A protein surface that mixes exposed charges with hydrophobic patches poses two problems at once. A binder has to cover the greasy parts closely, and it has to compensate any charged group that it cuts off from water. The site here, on a ribosomal protein L7Ae/L30e/S12e/Gadd45 domain-containing protein from Eubacteriales, spreads that mixture across helices, strands and loops.

The target sequence is: MNDKLLGLLGLALRGSNLAIGEAPVEEACNTRCARLVLYAQDAAENSVSRAGRMAQWGGVEMVGLPCTKQELGYALGRNSCAVLALTDGGLAAAVASRLAQTQPELEPLAQRLAQGASKGGKATKTVGRRRTPRNV

The binder is a 120-residue nanobody, which starts as: EVQLVESGGGLVQPGGSLRLSCAASGFDLQFFHMHWVRQAPGKGLEWIGRILQVFGTYYAPSLKSLVTISRDNSKNTLYLQMNSLRAEDTATYYCVRTVGPYVDSENPHWGQGTTVTVSS

Here is the predicted structure of the unmutated complex.
């Protein structure tokens, strides 16, 4: 299961669609380039809280992965990776869809990300009563 | 100083309903996986379900129609609504915070529990 997920993250890295680590994730959220924030299942609690606030500021969701820091690091050519962000809507939708296969509660997120990716130009980043324009 | 404090337990008649609360402090519960787990007297732990910031809850299949997990982010509080209670629902109920999606992940934080007794 994790091999296919890690393969998608590798694809995102090769396409320059992946922010790796807290500082690049913060930058991606601050510039509104982030589409989905992810964290390792063994990430430090304070790292998760900080990443959650970054995602909230960036108007995107954050999801825990069923992967350790070491597994993510290996897949991405690093020693470890606790926090990362996808900056491409299509890849964010694909990753969320893969996760939903074992975490069914993520299916609404996967569907919303797929809708946002298919609309182009303007992102509908979260489900809500009002839309927040993308700051591009 | 992560703290989870469950409340709302007590004595309830069969067929009744009850809502349990879990007040969280020291962290923002919306960013973590939050679970309800119960332990009947003399038995092992039974996972009830979980909720994450995104849009879903996931429940043990045998309990799906009987329970609802929800949260109120403004109060930093997790809830468990239980309906059609039976004697076998007598247990201590715990809320649990985890980083990963599963209760057996590293470093779970457990509340003290609140006891529900369904009297015959």

Every structure below is a prediction, and every outcome is computed from the modelled interface rather than measured. Numbering is sequential along each chain and follows no antibody scheme. Mutations are always in the nanobody, whose binding loops are CDR1, CDR2 and CDR3, and each variant is compared with the current lead, the best design up to that point.

D28E+H33F, in CDR1, is predicted to stabilize the complex. D28 has no steady partner, whereas glutamate, one carbon longer, forms a salt bridge with target R53. H33 only skims the surface, while F33 rests against target G64, where the lack of a side chain may suit a flat ring. Either mutation could be responsible, and both go into the current lead.

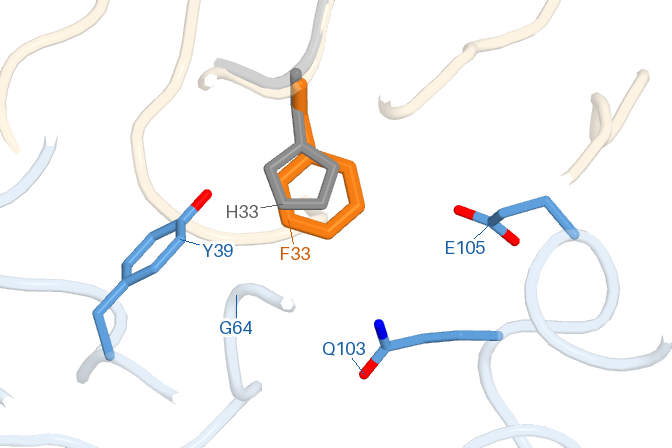
H33F beside target Y39, G64, Q103 and E105, with the old side chain gray, the new one orange and target residues blue. Dashes in these pictures mark polar contacts in a single prediction; a bond that most other predictions lack is treated as absent in the text.

F31I+G100F is less likely to bind, by the model. In the current lead, F31 of CDR1 lies against target G52, R53 and M62. The variant docks differently, with I31 over by target P108 and Q111, and F100 of CDR3 against target R35, V60 and L113. Losing one ring or adding the other may upset the original fit.

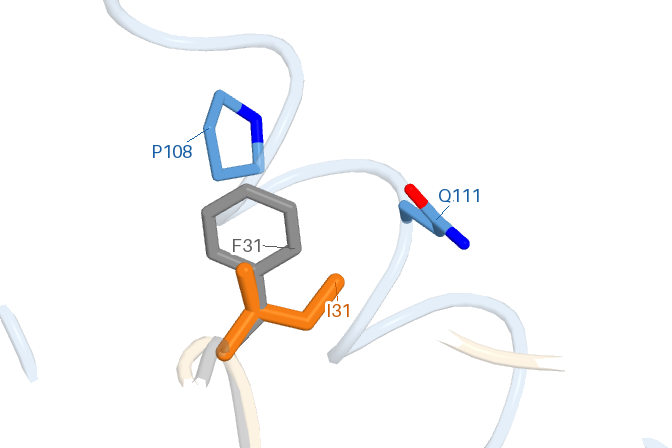
F31I near target P108 and Q111, with the earlier binder laid onto the variant's pose.

R50Q+G56R+R97K is predicted to destabilize the complex greatly. The model cannot place this variant reliably, so only the old contacts offer clues. Binder R50 and R97 form salt bridges with target E105 and E45, respectively, and the backbone of G56 hydrogen-bonds to that of E105. Glutamine gives up a positive charge, though all three mutations are suspects.

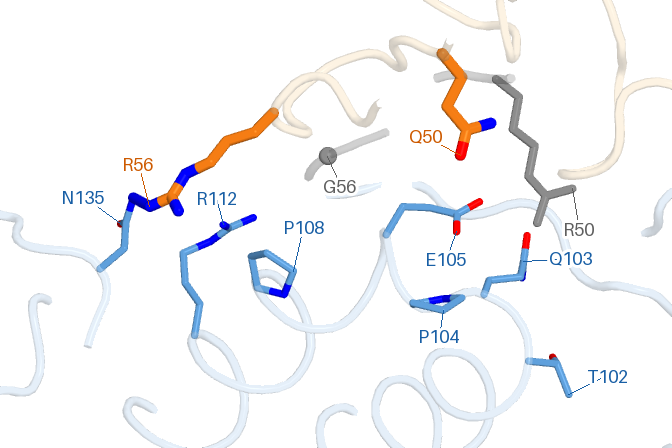
R50Q and G56R with target T102 to E105, P108, R112 and N135.

With Q30T+Y58I+V99Y, modelled binding becomes far less likely. In the current lead, Q30 hydrogen-bonds to target Q56, Y58 covers target P104 and E105, and V99 nestles against target Y39 and Q41. Tyrosine may be too bulky for the valine's place, but the variant has no dependable structure to confirm this.

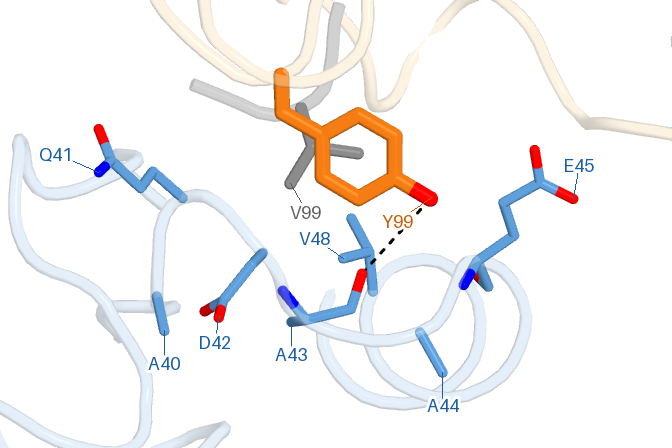
V99Y alongside target A40 to E45 and V48.

R50Y, in CDR2, strongly destabilizes the predicted complex. Tyrosine is large enough to offer packing but cannot replace the salt bridge to target E105, and no convincing binding mode remains. This single mutation shows that the model depends on R50, probably for its charge.

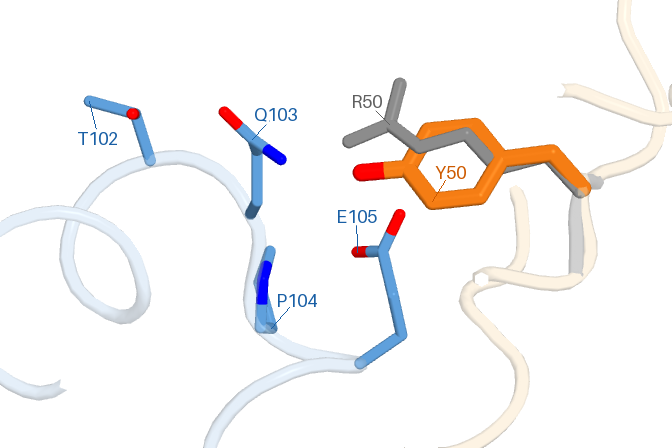
R50Y near target T102 to E105, with the variant laid onto the current lead's pose.

F31R+G100D+H109L is much less likely to bind, by the model. It puts charges in place of the F31 ring and of G100, which sits lightly by target Q41 and L65, while H109 has no steady contact to lose. Burying those charges could be costly, although the variant's placement is too uncertain to tell.

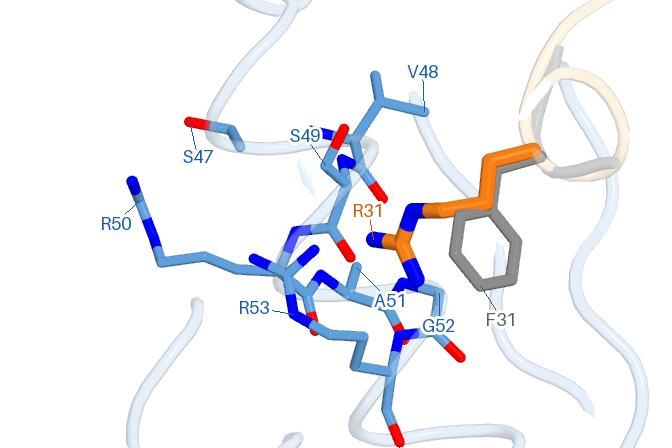
F31R by target S47 to R53, with the variant overlaid on the current lead's pose.

For F31L+Y58I, the prediction is a large destabilization. Both replacements are hydrophobic, yet the nanobody no longer settles into a clear position. Branched side chains may be poor substitutes for the flat rings lying over target G52 and P104, though the pair does not reveal which loss matters more.

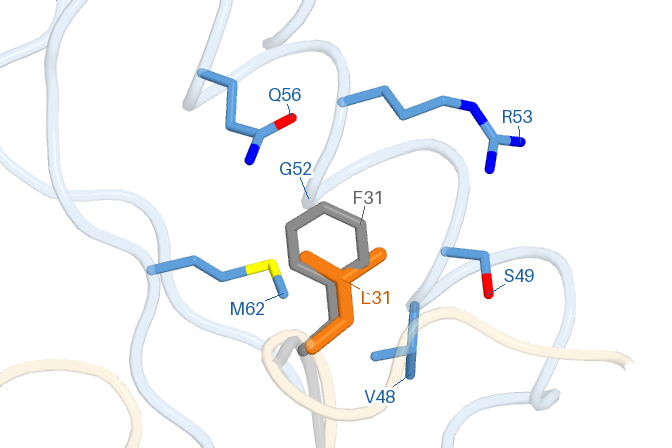
F31L among target V48, S49, G52, R53, Q56 and M62, shown in the current lead's pose.

F33D+Y58A+V99I leaves predicted stability about the same. D33 loses the contact with target G64, and A58 only grazes target E105. However, I99 keeps its backbone hydrogen bond to target Y39 and also reaches E45, while binder L52 leans onto target E105. Gains may offset losses, but the rings at 33 and 58 look dispensable in this combination. The current lead stays.

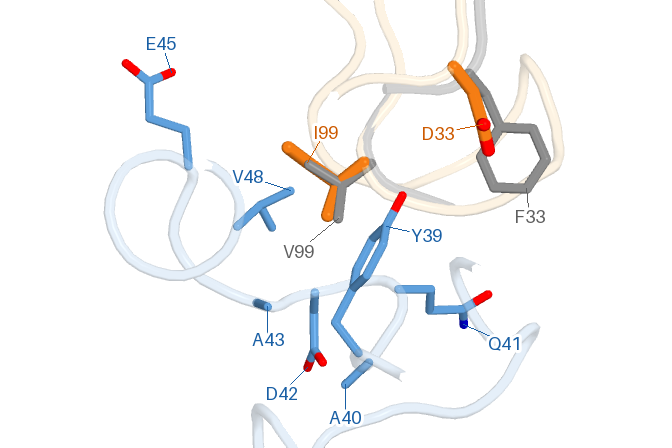
V99I and F33D with target Y39 to A43, E45 and V48.

F55G, in CDR2, makes binding more likely in the model. The ring touches target E61, V63, L106 and L109, and glycine keeps none of those contacts. Its neighbors adjust, however: binder L52 now lies against target E105 and L106, and binder Q53 moves its hydrogen bond from the backbone of target M62 to Y39. A flexible glycine may let the whole loop sit better. This variant becomes the current lead.

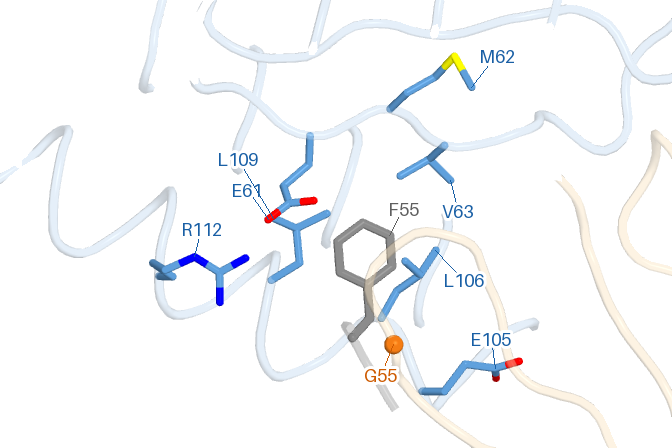
F55G with target E61 to V63, E105, L106, L109 and R112.

L52F is predicted to destabilize the complex. The larger side chain leaves target E105 and L106 for Y39 and M62. Binder V54 gains some packing, but Q53 loses its hydrogen bond to target Y39, and binder F33 and P101 lose contact with target G64 and P66. The ring seems to crowd its neighbors out of position.

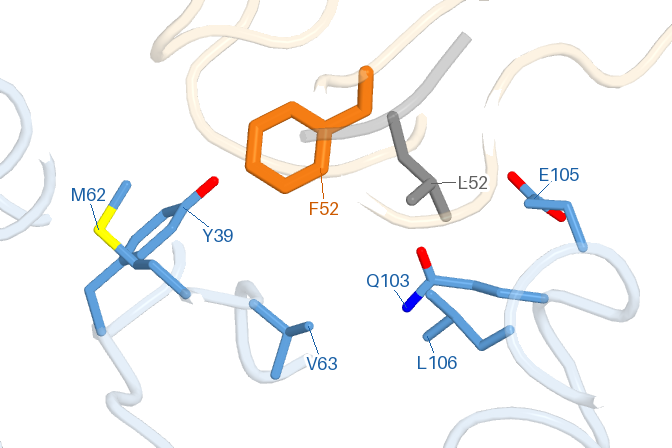
L52F amid target Y39, M62, V63, Q103, E105 and L106.

Y58L is about as likely to bind as the current lead, by the model. Leucine covers target P104 and E105 just as tyrosine does, suggesting that this CDR2 contact needs neither a ring nor a hydroxyl. The mutation is not carried forward.

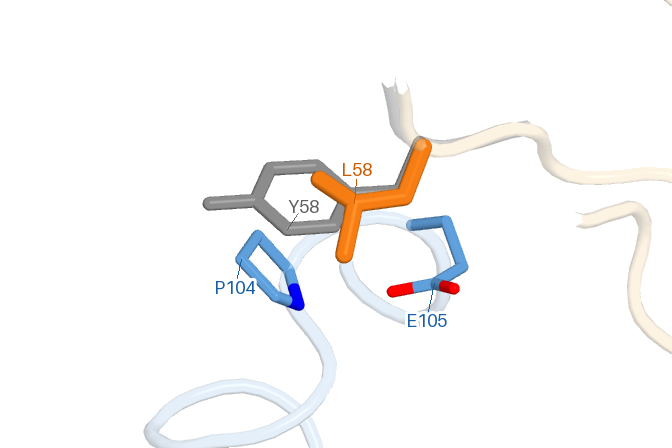
Y58L next to target P104 and E105.

G56F lowers the modelled likelihood of binding. Glycine only brushes target E105, whereas phenylalanine lies along the target helix at E105, P108 and L109. The added contacts do not explain the result, though the CDR2 backbone may prefer a shape that glycine adopts more easily.

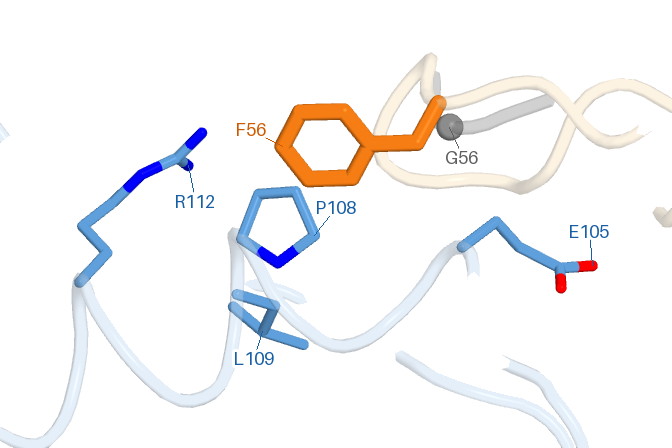
G56F beside target E105, P108, L109 and R112.

Q53K+V54W+G56Y severely destabilizes the modelled complex. It replaces the glutamine that hydrogen-bonds to target Y39, enlarges the valine beside target E61, and again puts a ring at binder position 56. No trustworthy arrangement emerges, perhaps because CDR2 cannot fit so much bulk against this surface.

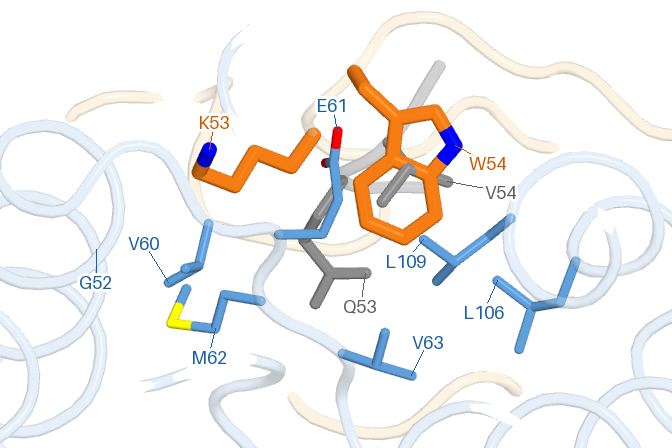
V54W and Q53K with target G52, V60 to V63, L106 and L109.

The model rates F31M+T57Y far less likely to bind. In the current lead, F31 fits between the target helix at S49, G52, R53 and Q56 and the strand at M62, while T57 makes only glancing contact with target E105. The variant's position is unresolved. Flexible methionine may fill the ring's space poorly, or Y57 may get in the way.

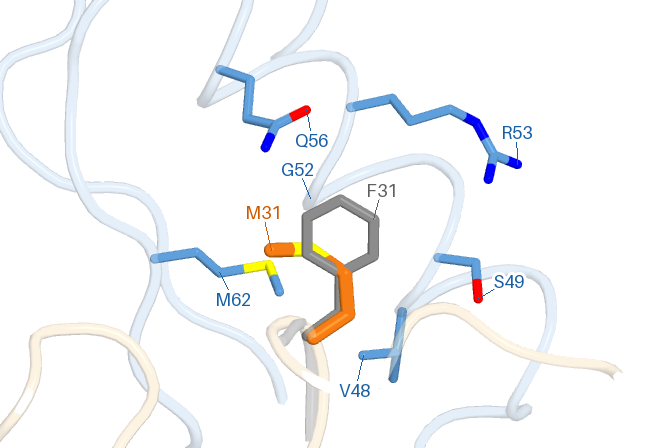
F31M with target V48, S49, G52, R53, Q56 and M62, overlaid on the current lead's pose.

F31S+T57H is expected to destabilize the complex sharply. Small, polar serine could cover little of the patch around target G52, and again the model cannot dock the nanobody with confidence. Losing F31 is a plausible cause, but its effect cannot be separated from that of H57.

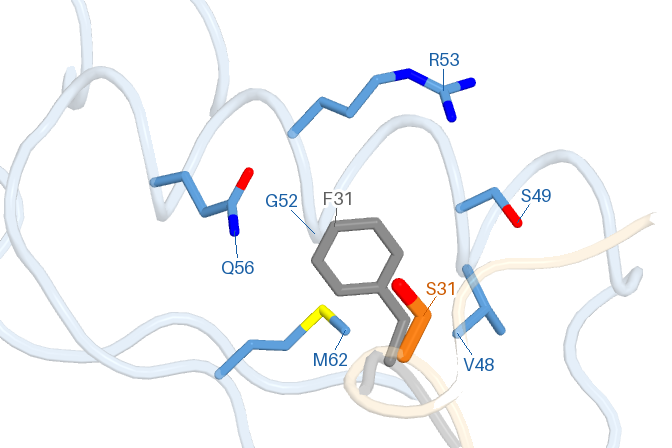
F31S with target V48, S49, G52, R53, Q56 and M62, placed in the current lead's pose.

L52N+Q53P+E106P is expected to stabilize the complex. CDR2 loosens: N52 only skims target E105 and L106, and P53 loses the hydrogen bond to target Y39. CDR3, meanwhile, draws closer. P106 rests against target Q41 and D42, binder G100 forms a backbone hydrogen bond with Q41, and binder P101 reaches target L65. Removing a negative charge near the acidic D42 may be what helps, though no variant isolates it. All three mutations join the current lead.

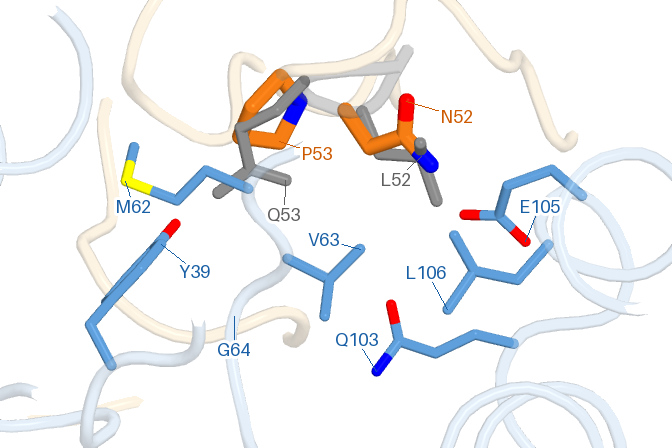
Q53P and L52N near target Y39, M62 to G64, Q103, E105 and L106.

P53Q+Y102D is more likely to bind, by the model. The restored glutamine hydrogen-bonds to target Y39 again and lies against Y39 and M62. In CDR3, D102 gives up the tyrosine's hydrogen bond to target T102, and the backbone bond from G100 to target Q41 also disappears. The contacts point to Q53 as the source of the gain, but the two mutations are tested together, and both are kept.

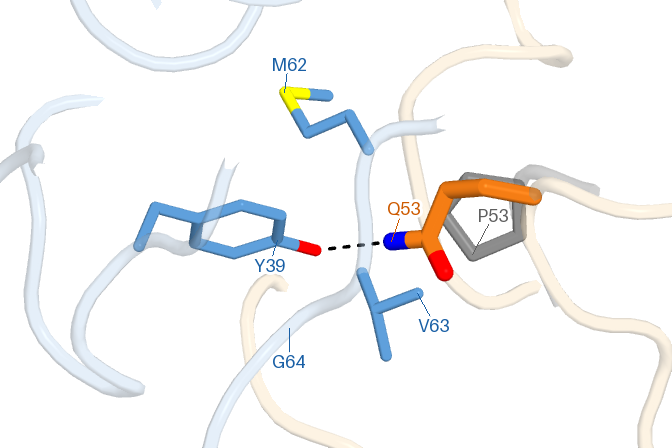
P53Q beside target Y39, M62, V63 and G64.

Q53F+R97K+V99F brings a large predicted destabilization. F53 trades the hydrogen bond to target Y39 for contact with Q56, E61 and M62, while K97 preserves the salt bridge to target E45. F99 keeps its backbone bond but shifts its side chain toward target E45 and V48, and binder P101 parts from target L65. The two new rings look more disruptive than the lysine, although that is an inference.

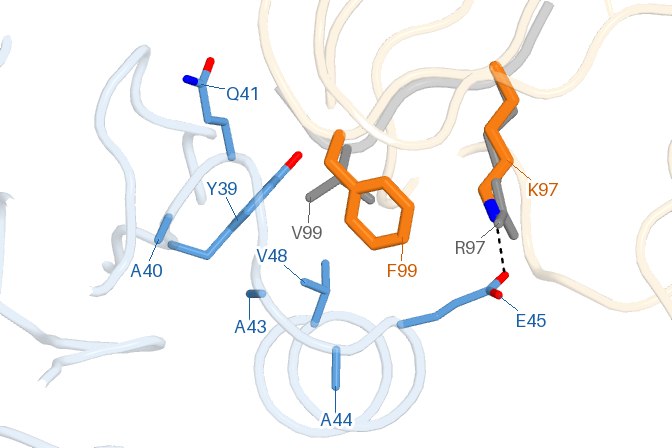
V99F and R97K with target Y39 to Q41, A43 to E45 and V48.

The best design overall is the one produced by P53Q+Y102D. It differs from the start by D28E+H33F+L52N+F55G+Y102D+E106P, has a confidently predicted interface, and is far more likely to bind, by the model.

Its sequence is: EVQLVESGGGLVQPGGSLRLSCAASGFELQFFFMHWVRQAPGKGLEWIGRINQVGGTYYAPSLKSLVTISRDNSKNTLYLQMNSLRAEDTATYYCVRTVGPDVDSPNPHWGQGTTVTVSS

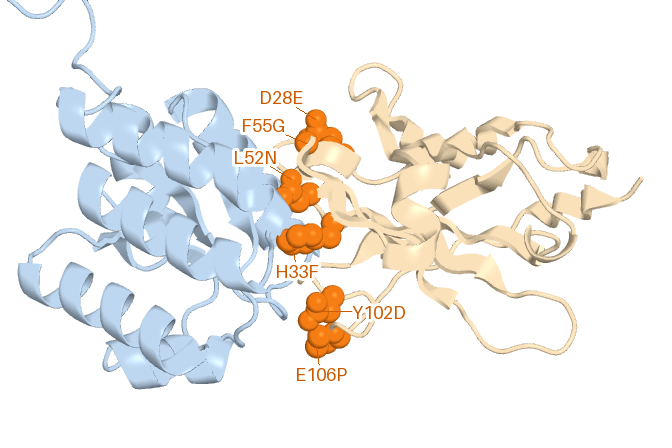
The whole final complex, with the target pale blue, the binder pale orange and side chains that differ from the start as orange spheres.

Against this target, the predictions favor a binder that answers charge with opposite charge: R50 for target E105, R97 for target E45, and E28 for target R53. The evidence is most direct for R50. They also favor aromatic CDR1 side chains along the helix, with F31 over target G52 and F32 against target E45 and V48. Every variant that replaces F31 fares worse, although each carries other mutations too.

Around target Y39, the preferred partners are modest in size: a hydrogen-bonding glutamine at binder position 53 and a valine, or perhaps isoleucine, at 99. Binder P101 and P106 add compact, neutral surfaces against the target's loops, and position 58 accepts leucine as readily as tyrosine. The predictions argue against phenylalanine at binder positions 52, 55 and 56 and, less directly, against rings at 53 and 99 or an acid facing target D42. At 55 and 56 they favor glycine, even though a ring there touches more of the target.